The target is a ComEA family DNA-binding protein from Nonomuraea.

Target sequence: MVAAAPAVLDLNTATPEQLEELPGVGEVLAARIAEFRTTHGGFRSVEQLREVSGIGDRKYAELKDKVRV

Starting antibody Fv, with each chain numbered sequentially: VH: EVQLQQSGAELVKPGASVKLSCKASGYTFTDYAIYWVKQRPGQGPEWIGEIIPRIDKTKFNEKFKSKATLTVDKSSSTAYIQLSSLTSEDSAVYYCSSRDDDSDRLFALEYWGQGTTLTVSS VL: DVVMTQTPKFLLVSAGDRVTITCKASQSVSKGLAWYQQKPGQSPKLLIYYVSNRHTGVPDRFTGSGYGTDFTFTISAVQAEDLAVYFCQQNLRQRLTFGGGTKLEIK

Predicted complex (target, then binder):
């Protein structure tokens, strides 16, 4: 495992294992992010992370600069 | 302190509808997801569905989609479940439960109401 | 749906006994598993989340372990106030499912 994910992780292509490397994202939340991606046809913006069940304002603030679409 | 106060017991006839309430206090209502759970005697709980006020989304167990309607009134911090076309199979204790939608406890159901007993009797 | 199969369904034990309850999932739920206690006439109470993390105020005698499909809940030395039904719940999938419960009675 690399010490950290690349500086900016692509939400639409990231594997569950790559999502788990994000701060505050374990196996369960990674699965929920992937589930959202599947049911919504992908992420159109980073801000859509706020629409994922389990990602409120605090988690979004930790994640927003570590991901891209 | 967090409290979920549910409405009182209901005795209804088959074919009727009933609306049960769950009033939340002690937390910011829109920060939490509200779950509804059915429990018949001697059985484990069964998830009916959830409503997430923060993102205005409702999700259902497919088994209950035609039976239950979930709503919230944000101004009163109250969640509702309406059960329709009641039969004896709907006799159960109905719980509301909530979890912080930004919590490291993930999707564990942290807070529970006291339950509402629904009896459907012919 | 992920079916959660809980064994045993019933335990009659003495105070001080060690209790072990198992929960098996029909497909992997990774670490998305919680345990609840429901005392007679009361609503469920969260004991353990994320397989092994005790919720606030839960005594050390309650422990959980496992991963994937096989999970274990243990009470190291049962006390009289532990009389309850215990059940597991998976929450990896949005469609939450619960075990059928284990009724624990004390002699």
């Amino acid at each position: 495992m690399v010490a950290a994910a690349p500086a900016v992780l692509d939400l639409n292509t990231a594997t569950p294992e790559q999502l788990e490397e994000l701060p505050g994202v374990g196996e369960v939340l990674a699965a929920r992010i992937a589930e959202f991606r599947t049911t919504h046809g992908g992420f159109r913006s980073v801000e859509q992370l706020r629409e994922v069940s389990g990602i409120g304002d605090r988690k979004y603030a930790e994640l927003k600069d570590k991901v891209r679409v | 302190e967090v409290q979920l106060q549910q409405s009182g017991a209901e005795l209804v006839k088959p074919g009727a509808s009933v609306k049960l309430s769950c009033k939340a206090s002690g937390y910011t209502f829109t920060d939490y997801a509200i779950y509804w759970v059915k429990q018949r005697p001697g059985q484990g709980p069964e998830w009916i569905g959830e409503i997430i006020p923060r993102i205005d989304k409702t999700k259902f167990n497919e088994k209950f989609k035609s039976k239950a309607t979930l709503t919230v009134d944000k101004s009163s911090s109250t969640a509702y479940i309406q059960l329709s076309s009641l039969t004896s199979e709907d006799s159960a204790v109905y719980y509301c439960s909530s979890r912080d939608d930004d919590s490291d406890r993930l999707f564990a159901l942290e807070y529970w109401g006291q339950g509402t007993t629904l009896t459907v009797s012919s | 749906d992920v079916v959660m199969t809980q064994t045993p369904k019933f335990l009659l034990v003495s105070a001080g006994d060690r209790v072990t309850i198992t929960c098996k999932a029909s497909q992997s739920v990774s670490k998305g598993l919680a345990w609840y206690q429901q005392k007679p006439g009361q609503s469920p109470k969260l004991l353990i989340y994320y397989v092994s993390n005790r919720h606030t105020g839960v005594p050390d005698r309650f422990t959980g372990s496992g991963y994937g499909t096989d999970f274990t809940f243990t009470i190291s030395a049962v006390q009289a106030e532990d009389l309850a039904v215990y059940f597991c719940q998976q929450n990896l999938r949005q469609r939450l499912t619960f075990g059928g419960g284990t009724k624990l009675e004390i002699k």

Nothing here is measured experimentally: all structures and binding effects are computational predictions.

Step 1 applies L:Asn91Asp/L:Arg93Lys to the starting design, our baseline (H: and L: mark the heavy and light chains; unprefixed residues are the target's). In CDR-L3, L:Asn91 hydrogen-bonds through its backbone to Arg32, which L:Arg93 grazes. The pair hurts predicted binding. L:Asp91 adds a salt bridge to Arg32 and L:Lys93 brushes Glu35, but CDR-H3 loses contacts with Val28, Ser53 and Gly54, which may outweigh the gain.

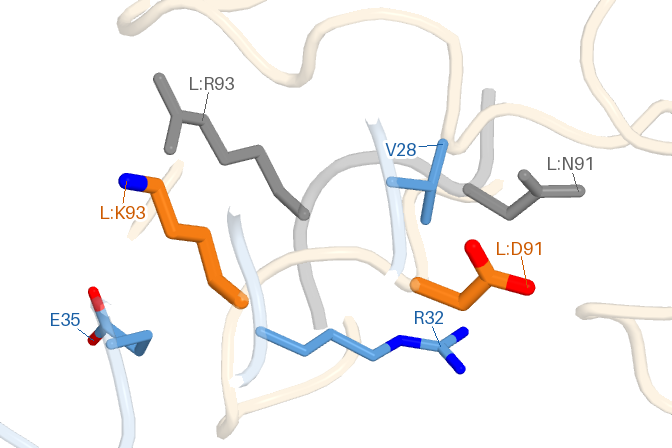
L:Asn91Asp/L:Arg93Lys beside Val28, Arg32 and Glu35, with old side chains gray, new ones orange and target residues blue. These views use one predicted model apiece and draw its polar contacts as dashes; the text counts only contacts that most of the models share.

Step 2 is H:Arg105Glu/H:Phe107Leu, in CDR-H3. H:Arg105 has no steady contact, while H:Phe107 rests against Val28, Arg32, Ser53 and Gly54. Here's the takeaway: predicted binding improves, and this becomes the baseline. H:Glu105 also lacks steady contact, H:Leu107 keeps only Val28, and H:Lys59 gains hydrogen bonds to Ser53 and the Glu51 backbone. A smaller side chain or reversed charge may help the loop settle; we cannot separate the two.

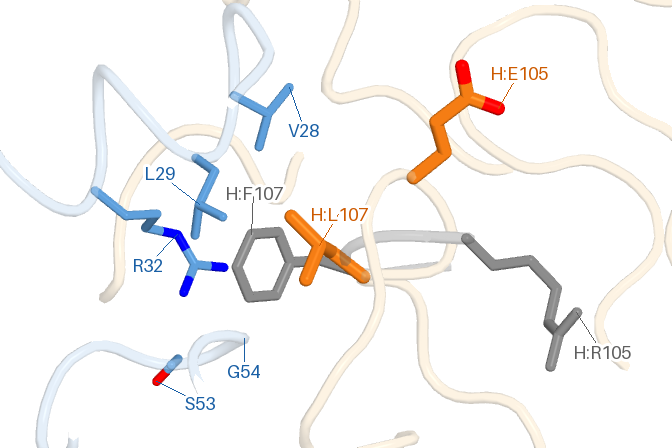
H:Arg105Glu/H:Phe107Leu with Val28, Leu29, Arg32, Ser53 and Gly54.

Step 3, L:Arg93Leu, replaces an arginine that now forms a salt bridge with Glu35. Note that predicted binding goes down. Leucine lies against Glu35 but cannot pair with its charge, the likely cost.

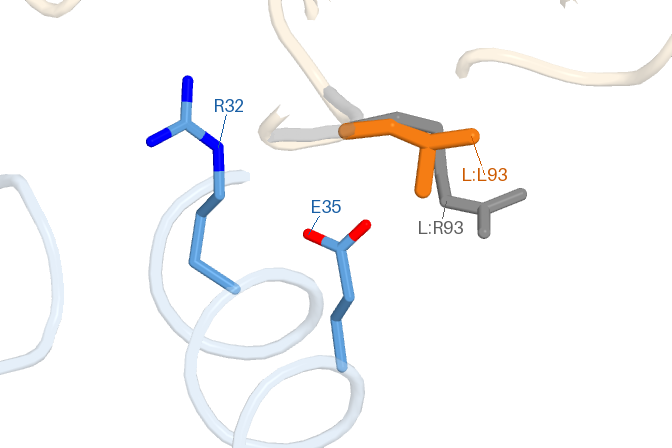
L:Arg93Leu near Arg32 and Glu35.

Step 4 is L:Gly32Phe/L:Gln94Lys. L:Gly32, in CDR-L1, skims Val28; L:Gln94 hydrogen-bonds to Ser53 and, through its backbone, to Glu35. This variant is predicted to bind far more weakly than the baseline. No reliable binding arrangement emerges, so crowding by the new ring is only a guess.

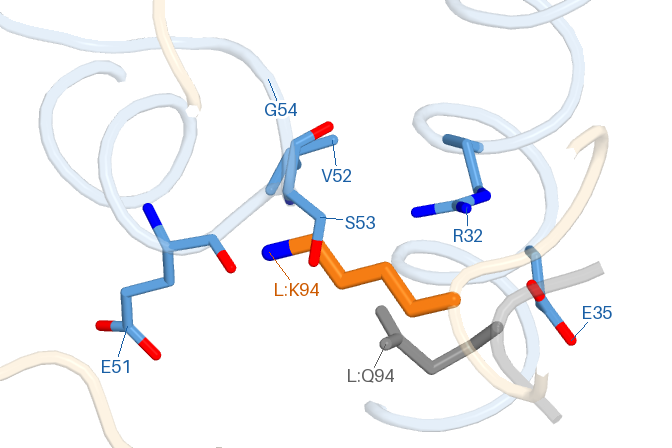
L:Gln94Lys, laid onto the earlier pose, with Arg32, Glu35 and Glu51 through Gly54.

For step 5, let's talk about H:Glu50Ala/L:Arg93Phe. H:Glu50, in CDR-H2, hydrogen-bonds to Ser53, and L:Arg93 pairs with Glu35. The change badly hurts predicted binding. The complex cannot be modelled with confidence, perhaps because neither nonpolar replacement can supply those polar links.

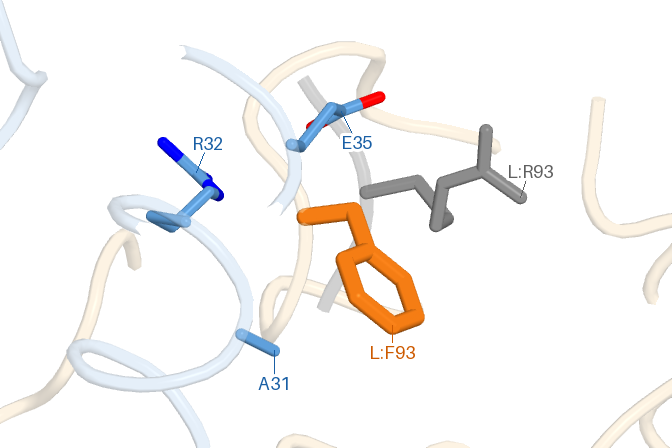
L:Arg93Phe, laid onto the earlier pose, with Ala31, Arg32 and Glu35.

Step 6 makes L:Gly32Asp alone, at the glycine skimming Val28. The takeaway: predicted binding deteriorates sharply. Again the placement is uncertain. Since variants with aspartate and phenylalanine both suffer, there may be little room for a side chain here.

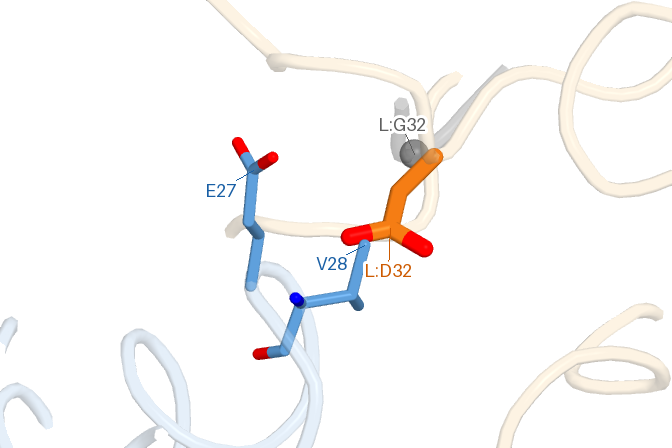
L:Gly32Asp, laid onto the earlier pose, beside Glu27 and Val28.

Step 7 is H:Arg99Leu/L:Arg93Leu. H:Arg99, in CDR-H3, leans on Ser53, while L:Arg93 bridges to Glu35. Predicted binding goes far down. H:Leu99 has no steady contact, L:Leu93 hardly reaches Glu35, and L:Leu92 loses its backbone bond to Arg32. The drop exceeds that for L:Arg93Leu alone, suggesting that H:Arg99 matters too.

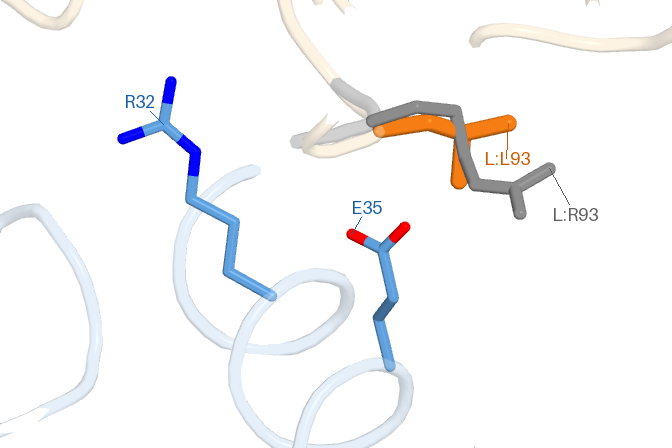
L:Arg93Leu with Arg32 and Glu35.

Step 8, H:Ile52Lys, changes a CDR-H2 residue that only grazes Glu51. The variant is a stronger predicted binder and becomes the baseline. Lysine hydrogen-bonds to the backbone of Arg50, Val52 and Ile55, while H:Arg54 gives up its bonds there and moves against Asp57. H:Asp100 also gains a salt bridge to Arg58. Backbone carbonyls at a helix end attract positive charge, which probably explains why an amine suits this spot.

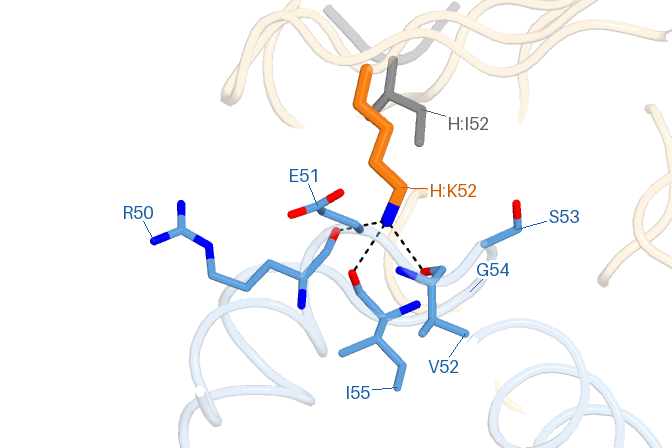
H:Ile52Lys with the target stretch from Arg50 to Ile55.

In step 9, consider H:Arg99Tyr/H:Asp101Glu. H:Arg99 now brushes Ser53 and Gly54; H:Asp101 makes backbone-to-backbone bonds with Ile55 and Gly56. The pair hurts predicted binding. H:Tyr99 bonds to Arg32, and both new residues bond to the Gly54 backbone, but the earlier backbone pairing and the H:Asp100 bridge to Arg58 disappear. The new bonds seem a poor trade.

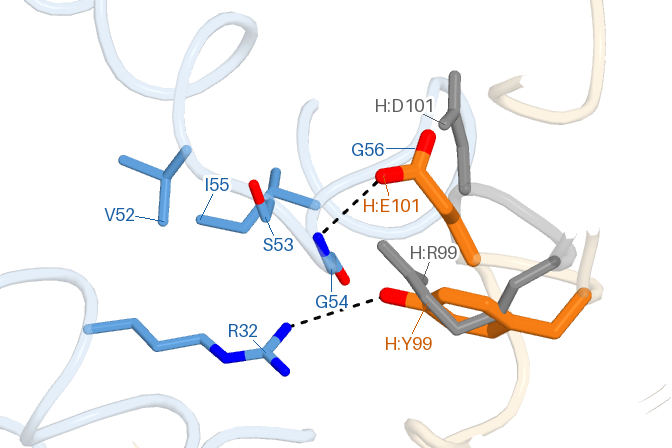
H:Arg99Tyr/H:Asp101Glu with Arg32 and Val52 through Gly56.

Step 10 is H:Asp102Gln. This CDR-H3 aspartate hydrogen-bonds to the backbone from Gly56 through Lys59 and forms a salt bridge with Arg58. The takeaway is a steep decline in predicted binding. Glutamine keeps bonds only to Asp57 and Arg58, without the salt bridge. A helix begins here, exposing backbone NH groups that a short, negative side chain likely caps better than a longer, neutral one.

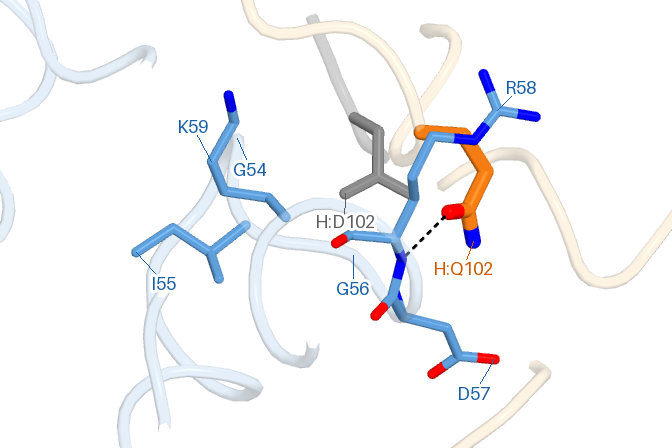
H:Asp102Gln with Gly54 through Lys59.

Step 11 is L:Asn91Tyr/L:Leu96Asp, in CDR-L3. The L:Asn91 backbone bonds to Arg32, which L:Leu96 lightly touches. Predicted binding falls a long way. L:Tyr91 adds packing on Val28 and L:Asp96 pairs with Arg32, yet CDR-H3 loses its salt bridges to Arg58 and Lys59. As in step 1, a local gain apparently comes at the heavy chain's expense.

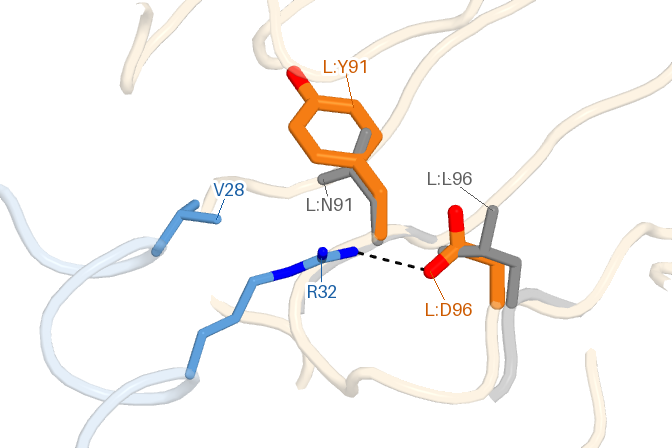
L:Asn91Tyr/L:Leu96Asp beside Val28 and Arg32.

Step 12, H:Leu107Tyr/L:Tyr50Gln, alters H:Leu107 and its CDR-L2 partner L:Tyr50, both resting on Val28. This variant is expected to bind more weakly than the baseline. H:Tyr107 contacts Val28 and Arg32, but L:Gln50 scarcely reaches Val28, and L:Leu92 loses its bond to Arg32. Poorer nonpolar cover for the valine, or renewed bulk at H:107, could be responsible.

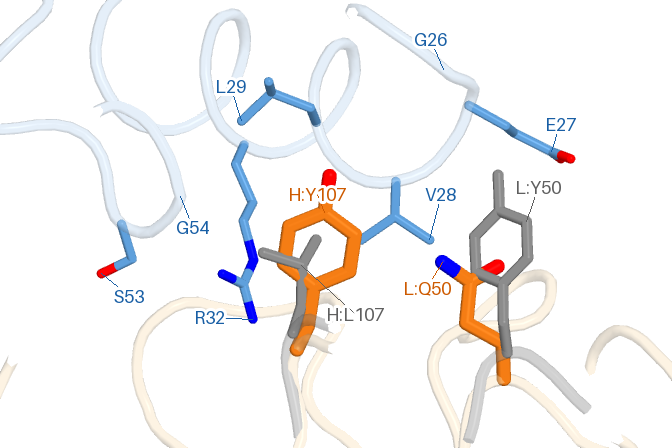
H:Leu107Tyr/L:Tyr50Gln with Gly26 through Leu29, Arg32, Ser53 and Gly54.

For step 13, let's look at L:Leu92His/L:Arg93Ile. L:Leu92 covers Val28 and Ala31 and bonds through its backbone to Arg32; L:Arg93 pairs with Glu35. The change greatly hurts predicted binding. Histidine retains only Ala31, and isoleucine touches Glu35 without a salt bridge. Both losses plausibly loosen the hold on this helix.

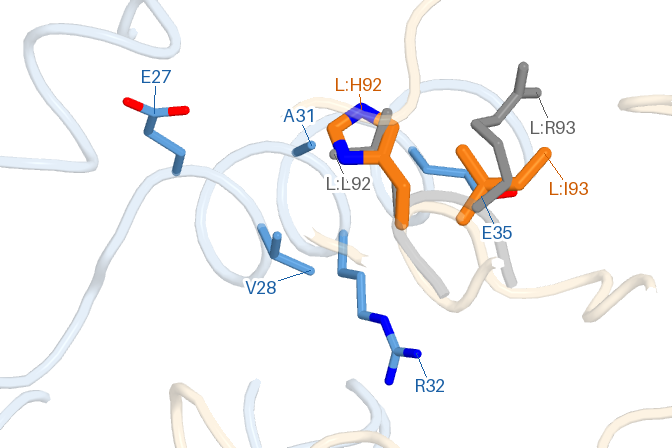
L:Leu92His/L:Arg93Ile with Glu27, Val28, Ala31, Arg32 and Glu35.

Step 14 is H:Thr58Lys/H:Leu106Asn, in CDR-H2 and CDR-H3, where neither residue has steady target contact. Here's the takeaway: predicted binding improves, giving a new baseline. The replacements make no steady contact either, but H:Ser103 gains backbone pairing with Gly54, and H:Lys59 regains a bond to Ser53 that it lost in step 8. The effect seems indirect, perhaps through loop shape, and neither mutation can be credited alone.

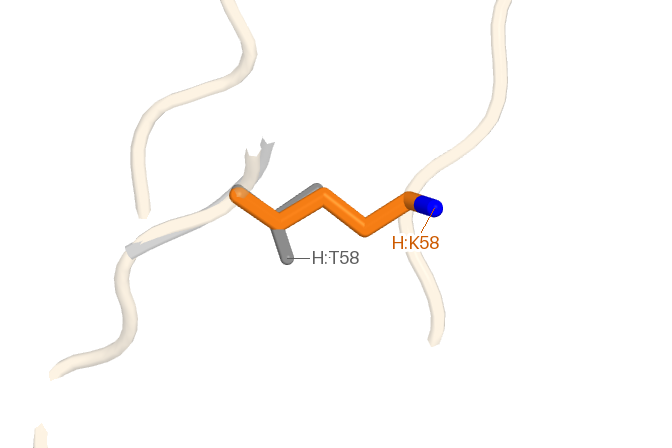
H:Thr58Lys, with no target residue close enough to be drawn.

Step 15 is H:Ser103Ala/H:Leu107Asn. H:Ser103 makes backbone bonds with Gly54 and Lys59, and H:Leu107 now lies against Val28 and Arg32. Note that predicted binding goes down steeply. Alanine just brushes Lys59, and asparagine has no steady contact. H:Glu105, which in this baseline bonds to the backbone of Glu27 and Val28, loses that hold, suggesting a wider disturbance of CDR-H3.

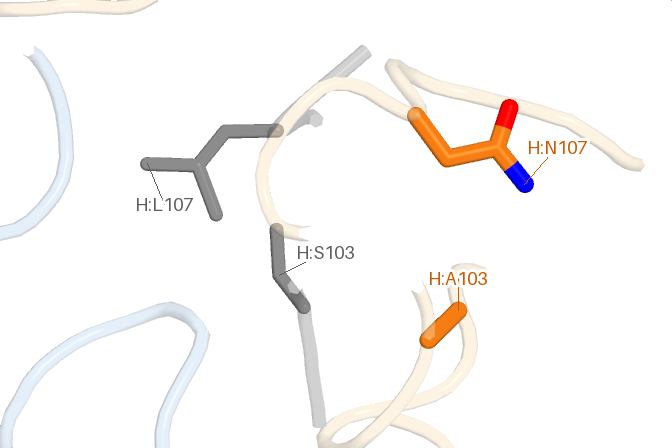
H:Ser103Ala/H:Leu107Asn, with the old binder laid onto the new pose and no target residue close enough to be drawn.

Step 16 is L:Leu92Glu/L:Gln94His. L:Leu92 covers Val28 and Ala31, and the L:Gln94 backbone bonds to Glu35. The variant is a much weaker predicted binder than the baseline. Histidine adds a bond to Glu35, but glutamate loses Val28, and H:Ser103 lets go of Gly54 and Lys59. Together with step 13, this suggests that L:92 needs a nonpolar side chain.

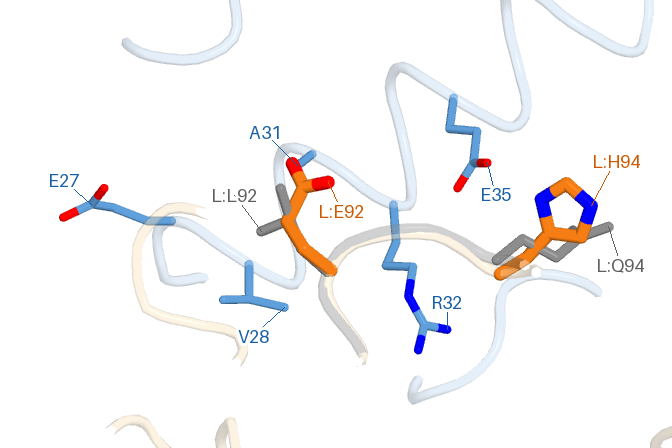
L:Leu92Glu/L:Gln94His with Glu27, Val28, Ala31, Arg32 and Glu35.

In step 17, let's talk about H:Arg99Phe/H:Leu107Val. H:Arg99 grazes Ser53 and Gly54, while H:Leu107 contacts Val28 and Arg32. The pair severely hurts predicted binding. Phenylalanine only skims Gly54, valine keeps just Arg32, and H:Ser103 loses Gly54. Valine may be too short to reach Val28. Every variant replacing H:Arg99 fares worse, though always with a second mutation, and its light contacts do not explain why.

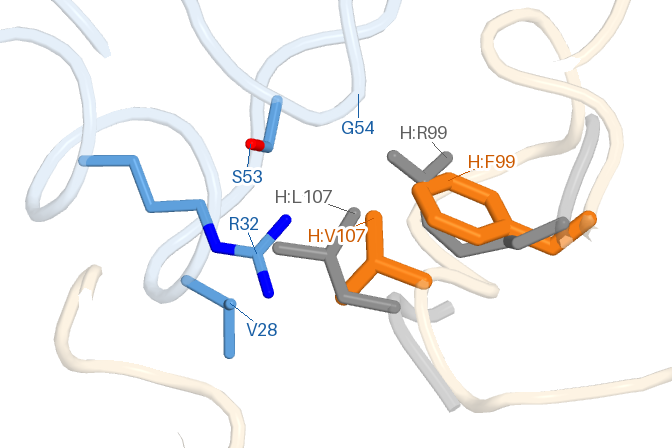
H:Arg99Phe/H:Leu107Val with Val28, Arg32, Ser53 and Gly54.

Step 18 is H:Arg54Ile/L:Leu96Gly. H:Arg54, in CDR-H2, forms a salt bridge with Asp57, and L:Leu96 brushes Arg32. The takeaway: predicted binding deteriorates greatly. Isoleucine makes only glancing contact with Arg50 and Asp57, glycine has no steady contact, and H:Lys59 loses Ser53. The missing charge pair is a likely cause, although glycine could also loosen CDR-L3.

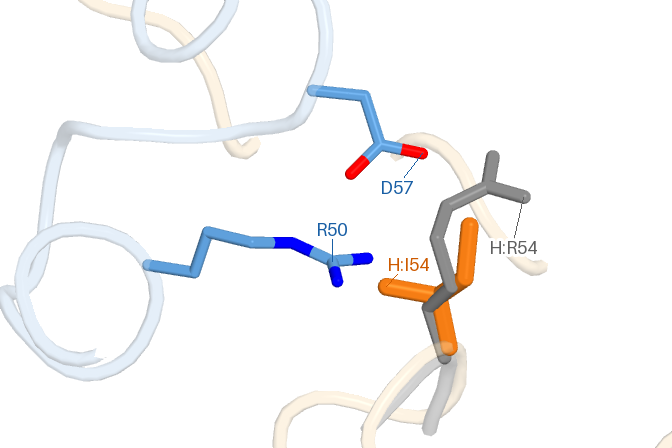
H:Arg54Ile beside Arg50 and Asp57.

The best design is therefore the step 14 baseline, carrying H:Ile52Lys/H:Thr58Lys/H:Arg105Glu/H:Leu106Asn/H:Phe107Leu with the light chain unchanged. It is predicted to bind far better than the start, through a confidently modelled interface.

Final sequence: VH: EVQLQQSGAELVKPGASVKLSCKASGYTFTDYAIYWVKQRPGQGPEWIGEIKPRIDKKKFNEKFKSKATLTVDKSSSTAYIQLSSLTSEDSAVYYCSSRDDDSDENLALEYWGQGTTLTVSS VL: DVVMTQTPKFLLVSAGDRVTITCKASQSVSKGLAWYQQKPGQSPKLLIYYVSNRHTGVPDRFTGSGYGTDFTFTISAVQAEDLAVYFCQQNLRQRLTFGGGTKLEIK

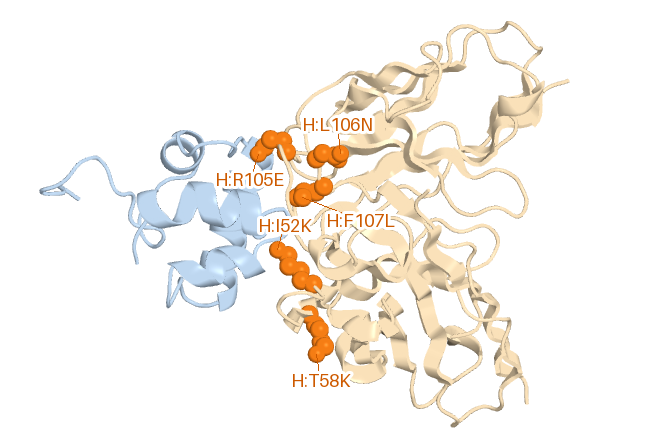
The final complex, with the target pale blue, the binder pale orange and side chains that differ from the start as orange spheres.

What does this target want? The predictions favor matching its exposed backbone with charged side chains. H:Lys52 binds the backbone of Arg50, Val52 and Ile55, while H:Asp102 caps the helix start around Gly56 to Lys59; both have support from single mutations. In the final model, H:Glu105 similarly binds Gly26 through Leu29, H:Asp101 and H:Ser103 pair backbones with Gly54 to Gly56, and H:Glu50 and H:Lys59 hydrogen-bond to Ser53.

They also favor nonpolar cover for Val28, supplied by H:Leu107, L:Leu92 and L:Tyr50, and opposite charges nearby: L:Arg93 for Glu35, H:Arg54 for Asp57 and H:Asp104 for Lys59.

The predictions argue against adding a side chain at L:Gly32, removing the charge of H:Asp102 or L:Arg93, and, less directly, replacing H:Arg99 or putting polar residues at L:92 and H:107. Nor do they reward a new salt bridge to Arg32 when CDR-H3 loses its hold in exchange.